# Nanobody substitutions against a DUF4340 domain-containing protein

The target was a DUF4340 domain-containing protein from Burkholderiales.

Target sequence: MTDNGSVVLLNDDGTWRYISNESDKGNTPIAINKGLFQKADNQTFQVKSGRNKSAVWLDPRKWIFQKPDTGTSPAEYRFQLKTGDLYGMLITEQIEVELERLPQLAFEMLRRTAPNARVVSQEYRVVNDYKIVKMRIDATVQGINLSYIGYYTSDKSGSTQFLIYTASNLVDKITPDIDEFLNGLTRQK

Starting nanobody, numbered sequentially along the chain: QVQLQESGGGLVQPGGSLTLSCAASGYTLNILAMGWFRQAPGKENEGVAAIFRKSGTTTYADSVKGRFTISRDNAKDTVYLRMNSLKPEDTAIYYCASMSSDNPFNLKWKYWGQGTQVTVSS

Folding the sequences together gives this model.
Amino acid sequence: MTDNGSVVLLNDDGTWRYISNESDKGNTPIAINKGLFQKADNQTFQVKSGRNKSAVWLDPRKWIFQKPDTGTSPAEYRFQLKTGDLYGMLITEQIEVELERLPQLAFEMLRRTAPNARVVSQEYRVVNDYKIVKMRIDATVQGINLSYIGYYTSDKSGSTQFLIYTASNLVDKITPDIDEFLNGLTRQK
Amino acid sequence: QVQLQESGGGLVQPGGSLTLSCAASGYTLNILAMGWFRQAPGKENEGVAAIFRKSGTTTYADSVKGRFTISRDNAKDTVYLRMNSLKPEDTAIYYCASMSSDNPFNLKWKYWGQGTQVTVSS
């Protein structure tokens, strides 16, 4: 057993494994991106969480949103770009979770159905004045190469995962749409 | 809440061609991708081809690359599989499936058609 701050994950087959090297020693910091990350002016419609204080600004000309059927999804809201294969979710819980733990939980969930999933990158950002972790996960899911890119944040009102997923080979082409969408994450007044 | 209807199967000689169709109906907003699968007697179900609903990005099994083409007609919510240069080993029941975008942590081929038989006799 590695005892240098290793994290143990539950594999899809019910076995345990140790997380790879980026958190082995607990002294490898997640990078801080000090850039300016703000809602865009064209994002004029706000979707408010009913579960916690999170909200999302959208461009209503570009995006559709809806509530999933009860019990069919962890998401409070789903989103879809009208003109492409960019899909989003707002997942809200009323329980506060440590900021660094939230991305780990999301990764564990995905590995249950995609055991080859891997974390491509993580970084801290301040988005609309909120501290978040940005994380990208690449996975092959049922024969399709997908990328999951999300913002993870938590406060006294609960925890929030705001993410997109799309074909891995589309990510570079649609990065501006991804960035605009994710930077719509805000807090209700 | 998505229904899938295949058509176009049949009997064909080696080297021949067939085109399968799969029409989707119901709540199609949630469809991330559509795909074709096949199952030969005594074998496991295998993926053949898939296409993302809006971008048209495709993937193929190695065994069919260069012979099969997946395409879409979004106006009809229909996906096609053009199968050329058919071989006896392509004999199988072909199924259409759709991958739902509902749960990013448990994406799967959620809705399936009834299947259509393709027989390549030699």

All structures and outcomes described here were computed, and none was measured in an experiment.

## CDR2 and the middle of CDR3

Round 1 made Thr57Ser in the binder's CDR2, where threonine only grazed the target's Asn169 and Leu170. The substitution probably made no difference to predicted binding, and the starting design remained the incumbent. Serine formed a hydrogen bond to Asn169, but such a bond may gain little when it merely replaces one to water.

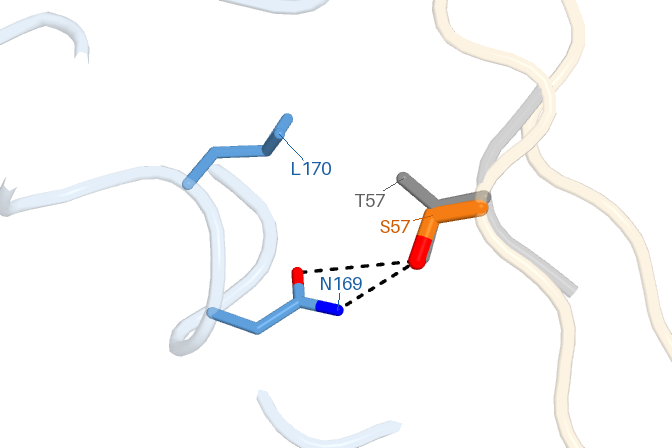
Thr57Ser near the target's Asn169 and Leu170, with the old side chain gray, the new one orange and target residues blue. Here and below, any dashes link polar atoms that lie close in one sampled model; the description keeps to bonds found in a majority of the models.

Round 2 tried Pro104Arg in CDR3. The proline rested against the target's strand residues Met89 and Tyr165, and its backbone hydrogen-bonded to Tyr148. One would expect this variant to bind far more weakly than the incumbent, and it was dropped. The complex could not be modelled with confidence. A long, charged side chain probably suited this nonpolar surface poorly, and proline's rigid ring may also have been shaping the loop.

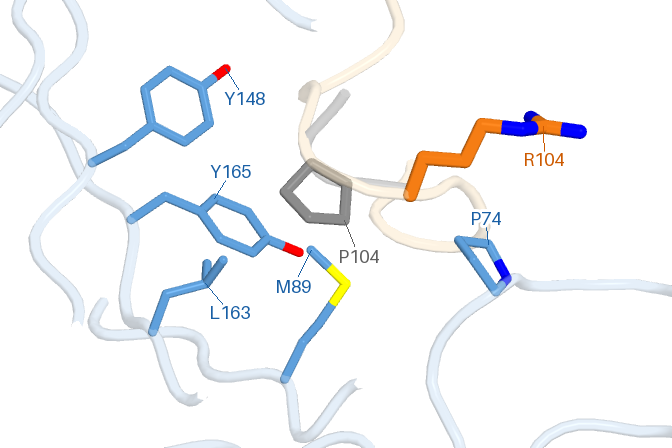
Pro104Arg among the target's Pro74, Met89, Tyr148, Leu163 and Tyr165.

Round 3 combined Thr57Arg, at the light contact with the target's Asn169 and Leu170, with Pro104Ile, at the contact with Met89, Tyr148 and Tyr165. Much predicted affinity was lost as a result, and neither was kept. Again no reliable binding geometry emerged. Isoleucine is nonpolar, so the failure hinted that proline's shape mattered, although Arg57 could also have been responsible.

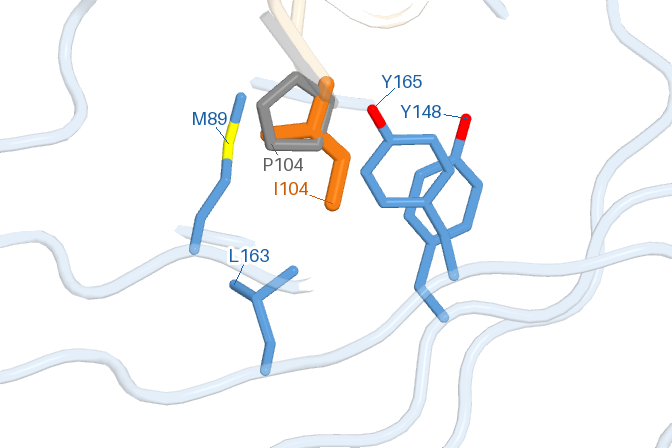
Pro104Ile beside the target's Met89, Tyr148, Leu163 and Tyr165.

## CDR1 and the flanks of CDR3

Round 4 introduced Asn30Glu in CDR1, where asparagine hydrogen-bonded to the target's Arg78. According to the prediction, the variant bound about as well as the incumbent, which stayed. Despite its opposite charge, glutamate only brushed Arg78, while the binder's Lys54 gained contact with the target's Asp85. The original hydrogen bond appeared dispensable.

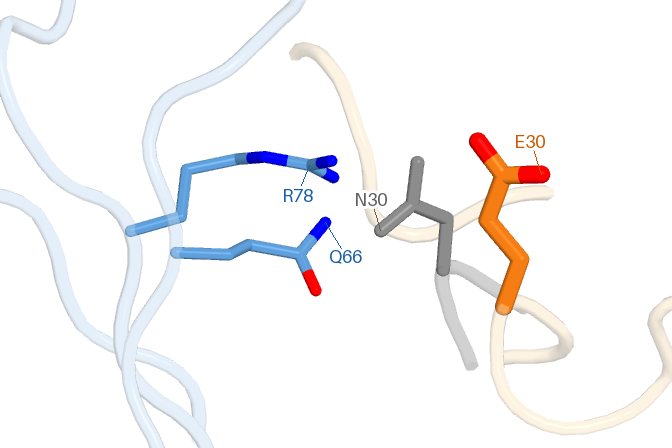
Asn30Glu near the target's Gln66 and Arg78.

Round 5 tested Leu107Tyr in CDR3. The leucine made glancing contact with the target's Val141, Gln142, Leu146 and Tyr148. The variant's affinity was estimated to be far lower than the incumbent's, and it was discarded. It had no dependable modelled position on the target. Light contact need not mean spare room, and a rigid aromatic ring may have crowded this mostly nonpolar patch.

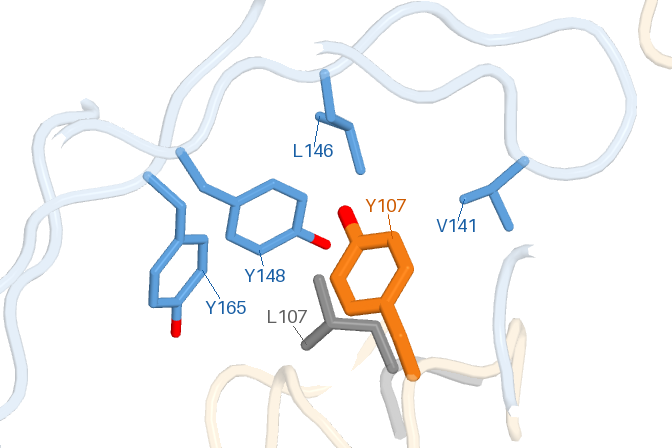
Leu107Tyr near the target's Val141, Leu146, Tyr148 and Tyr165.

Round 6 made Phe105Tyr in CDR3. Phenylalanine lay against the target's Ile91 and Leu110, with a backbone hydrogen bond to Thr113. The substitution was predicted to improve binding, and the variant became the incumbent. Tyrosine kept the Thr113 bond, settled against the target's helical Ala106, Met109 and Leu110, and hydrogen-bonded to Gln161. The site likely rewarded a ring that preserved nonpolar packing while offering a hydroxyl to a polar partner.

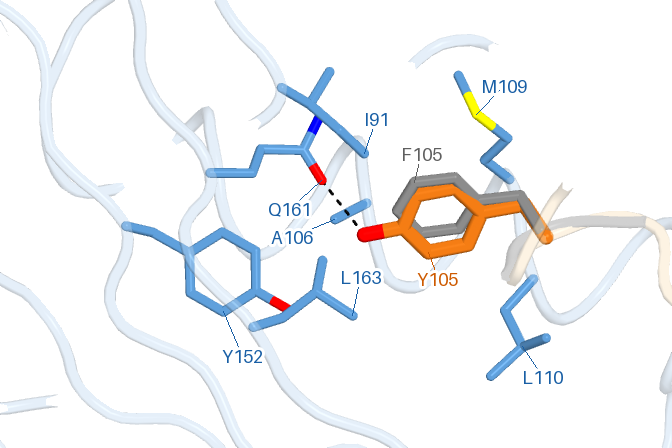
Phe105Tyr among the target's Ile91, Ala106, Met109, Leu110 and Gln161.

Round 7 tried Met99Gly in CDR3, where methionine leaned on the target's Gln142 and Ile144. One would expect the variant to bind more weakly than the incumbent, so methionine stayed. Glycine made no lasting contact, and the binder's Trp109 lost its hydrogen bond to the Gln142 backbone. Methionine seemed both to cover the target and to support its neighbor.

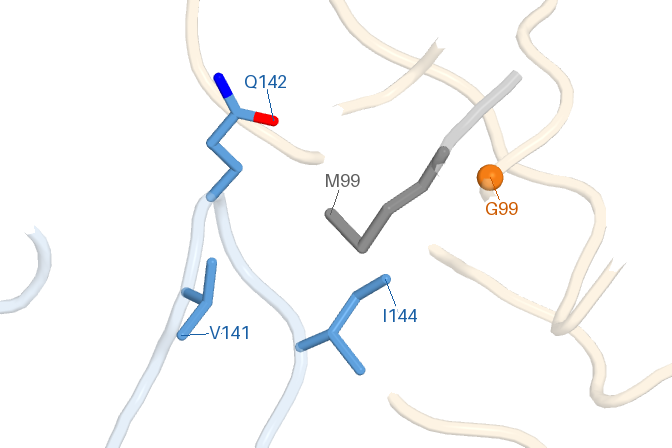
Met99Gly beside the target's Val141, Gln142 and Ile144.

Round 8 returned to the asparagine that hydrogen-bonded to the target's Arg78, with Asn30Tyr. Predicted affinity was neither gained nor lost, and the incumbent stood. Tyrosine lay along the target's Gln66 and Arg78 and hydrogen-bonded to Gln66. Since asparagine, glutamate and tyrosine all fared alike, this position probably contributed little.

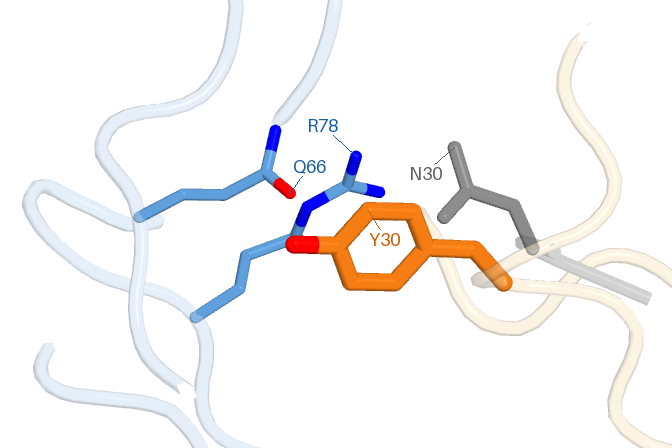
Asn30Tyr beside the target's Gln66 and Arg78.

Round 9 tested Trp109Arg in CDR3. Tryptophan covered the target's Gln142 and Ile144 and hydrogen-bonded to the Gln142 backbone. According to the prediction, the variant bound worse than the incumbent, and it was rejected. Arginine hydrogen-bonded to Gln142 but gave up the packing, and the binder's Leu107 slipped off the target's Tyr165. Contacts gained by binder residues Phe37, Thr58 and Tyr105 did not compensate, suggesting that the broad indole ring mattered.

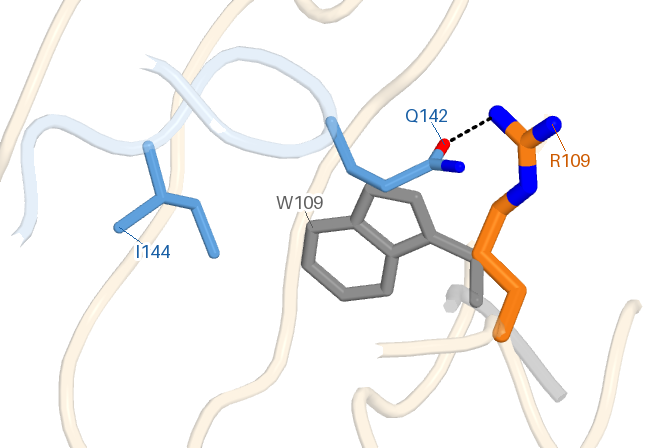
Trp109Arg beside the target's Gln142 and Ile144.

## CDR1 and CDR2 along the target's strands and loops

Round 10 paired Phe52Asn in CDR2 with Pro104Ile in CDR3. The phenylalanine sat against the target's Asp85, Ile144, Leu146 and Ala167, and the proline against Met89, Tyr148 and Tyr165. Affinity was estimated to be far lower than the incumbent's, and both were dropped. No trustworthy complex was obtained. Exchanging an aromatic ring for a small polar group plausibly hurt, but Pro104Ile had featured in an earlier failure, so the blame could not be divided.

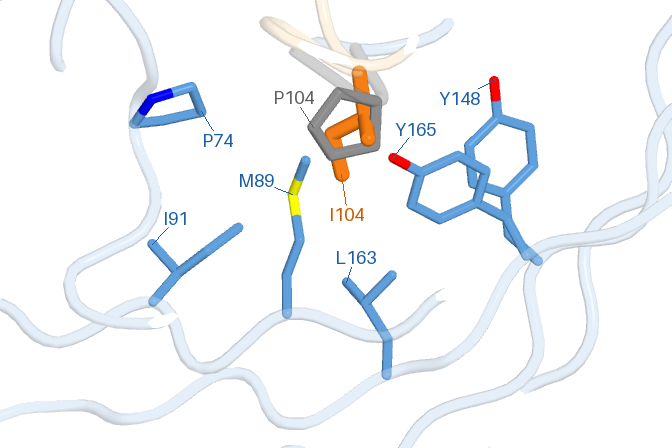
Pro104Ile among the target's Pro74, Met89, Ile91, Tyr148, Leu163 and Tyr165.

Round 11 made Ile31Trp in CDR1, where isoleucine scarcely reached the target's Tyr87. This was predicted to impair binding, and it was not kept. Tryptophan found no stable partner on the target, although the binder's Thr57 gained contact with the target's Leu170. The contacts did not explain the loss, but the bulky ring may have disturbed CDR1.

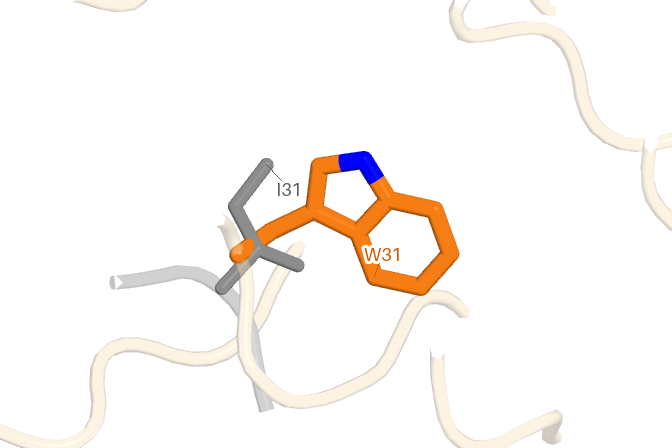
Ile31Trp, with no target residue near enough to be drawn.

Round 12 combined Leu32Met in CDR1 with Ser55Tyr in CDR2. Leucine touched the target's Tyr87 and Tyr165, while serine hydrogen-bonded to Asp85 through both backbone and side chain. One would expect this variant to bind about as tightly as the incumbent, which was retained. Methionine kept leucine's partners. Tyr55 kept the backbone bond but traded the side-chain bond for packing against the target's Thr83 and Gly84. The binder's Gly56 gained a backbone bond to Asp85, and its Lys54 left Gly84. Gains and losses may have cancelled.

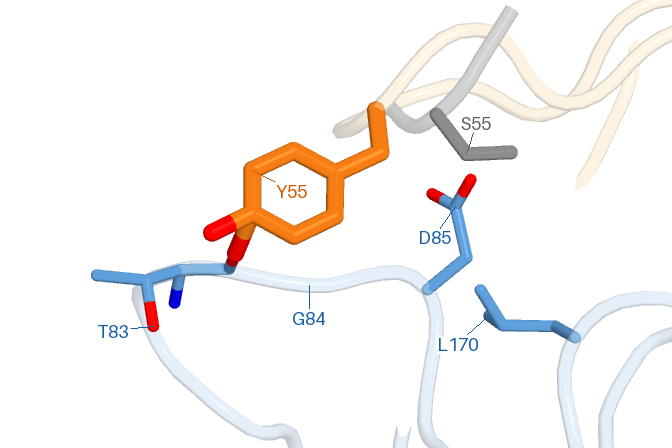
Ser55Tyr near the target's Thr83, Gly84, Asp85 and Leu170.

Round 13 tried Leu32Met alone, again replacing the leucine against the target's Tyr87 and Tyr165. As a result, predicted affinity was gained, and this variant became the incumbent. Methionine kept both tyrosine contacts and also reached the target's Leu146, perhaps because its flexible, unbranched chain fitted better. By inference, Ser55Tyr had offset this benefit in round 12.

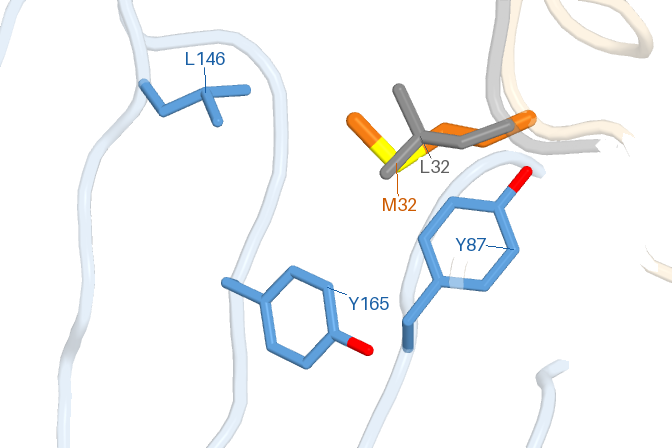
Leu32Met among the target's Tyr87, Leu146 and Tyr165.

Round 14 introduced Gly56Asn in CDR2, where glycine just skimmed the target's Asp85. According to the prediction, the variant bound better than the incumbent, and it took over. Asparagine made no persistent target contact, and the binder's Met32 lost its contact with the target's Leu146, so the contacts did not account for the gain. An effect on the CDR2 turn was one possibility.

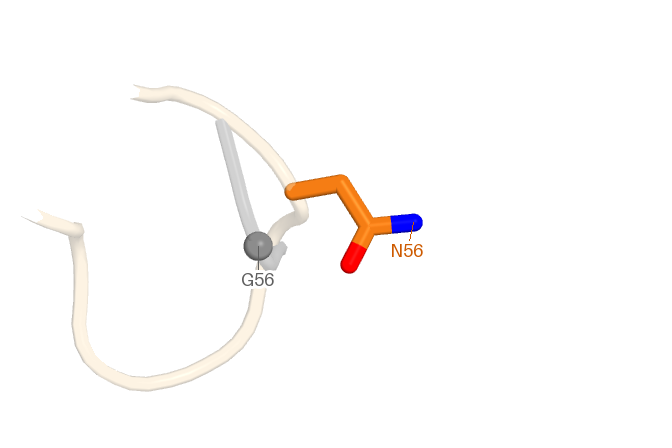
Gly56Asn, with no target residue within drawing range.

Round 15 paired Ala33Val in CDR1 with Thr57Val in CDR2. Alanine had no consistent target contact, and threonine lightly touched the target's Ala167, Asn169 and Leu170. Affinity was estimated to be higher than the incumbent's, and both were kept. Val57 fitted snugly against those same residues, Val33 grazed the target's Ile144, and the binder's Lys54 gained a hydrogen bond to the target's Gln80. Replacing threonine's hydroxyl with a methyl plausibly suited this partly nonpolar patch, but neither substitution was tested alone.

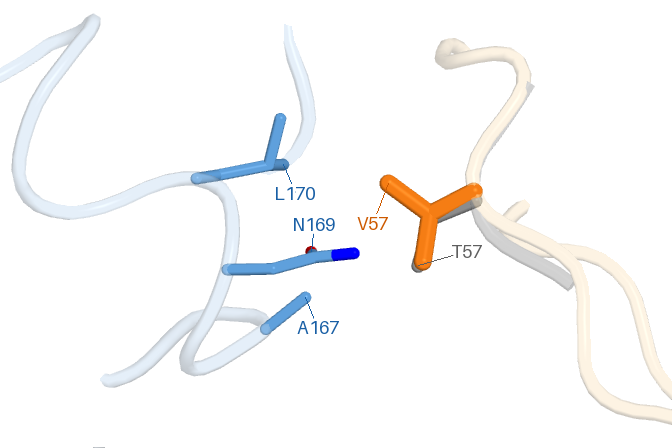
Thr57Val beside the target's Ala167, Asn169 and Leu170.

## The interface as a whole

The best design carried Leu32Met, Ala33Val, Gly56Asn, Thr57Val and Phe105Tyr. It was predicted to bind far better than the starting nanobody, with a confidently modelled interface.

Final sequence: QVQLQESGGGLVQPGGSLTLSCAASGYTLNIMVMGWFRQAPGKENEGVAAIFRKSNVTTYADSVKGRFTISRDNAKDTVYLRMNSLKPEDTAIYYCASMSSDNPYNLKWKYWGQGTQVTVSS

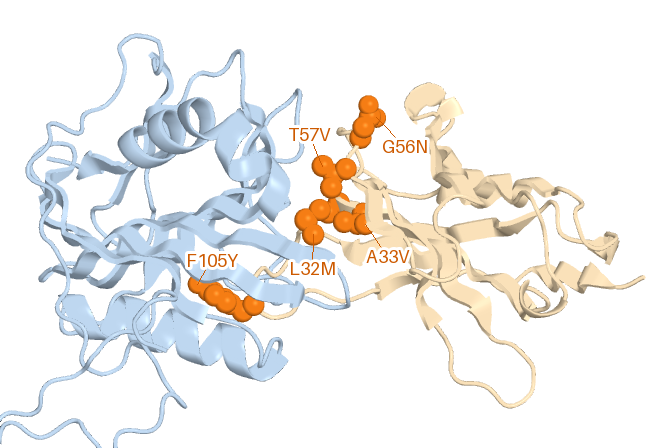
The final complex, with the target pale blue, the binder pale orange and the side chains that differ from the start as orange spheres.

The predictions favored a binder whose CDR3 fitted closely over the target's nonpolar and aromatic surface. That meant proline at binder position 104 against the target's Met89, Tyr148, Leu163 and Tyr165, tyrosine at 105 reaching the helix and Gln161, and leucine at 107. Methionine at 99 and tryptophan at 109 were preferred for covering the target's Gln142 and Ile144.

In the other binder loops, the predictions favored methionine at 32 against the target's tyrosines, asparagine at 56 for unclear reasons, and valines at 33 and 57 as a pair. The binder's Phe52 supplied broad nonpolar contact and its Ser55 hydrogen-bonded to the target's Asp85, though neither was changed alone. Position 30 tolerated varied side chains.

The changes to avoid, by these predictions, were replacing Pro104, putting bulky rings at binder positions 31 or 107, and stripping the packing from 99 or 109. An added hydrogen bond did not reliably raise predicted affinity, and it served best where the surrounding nonpolar fit was preserved.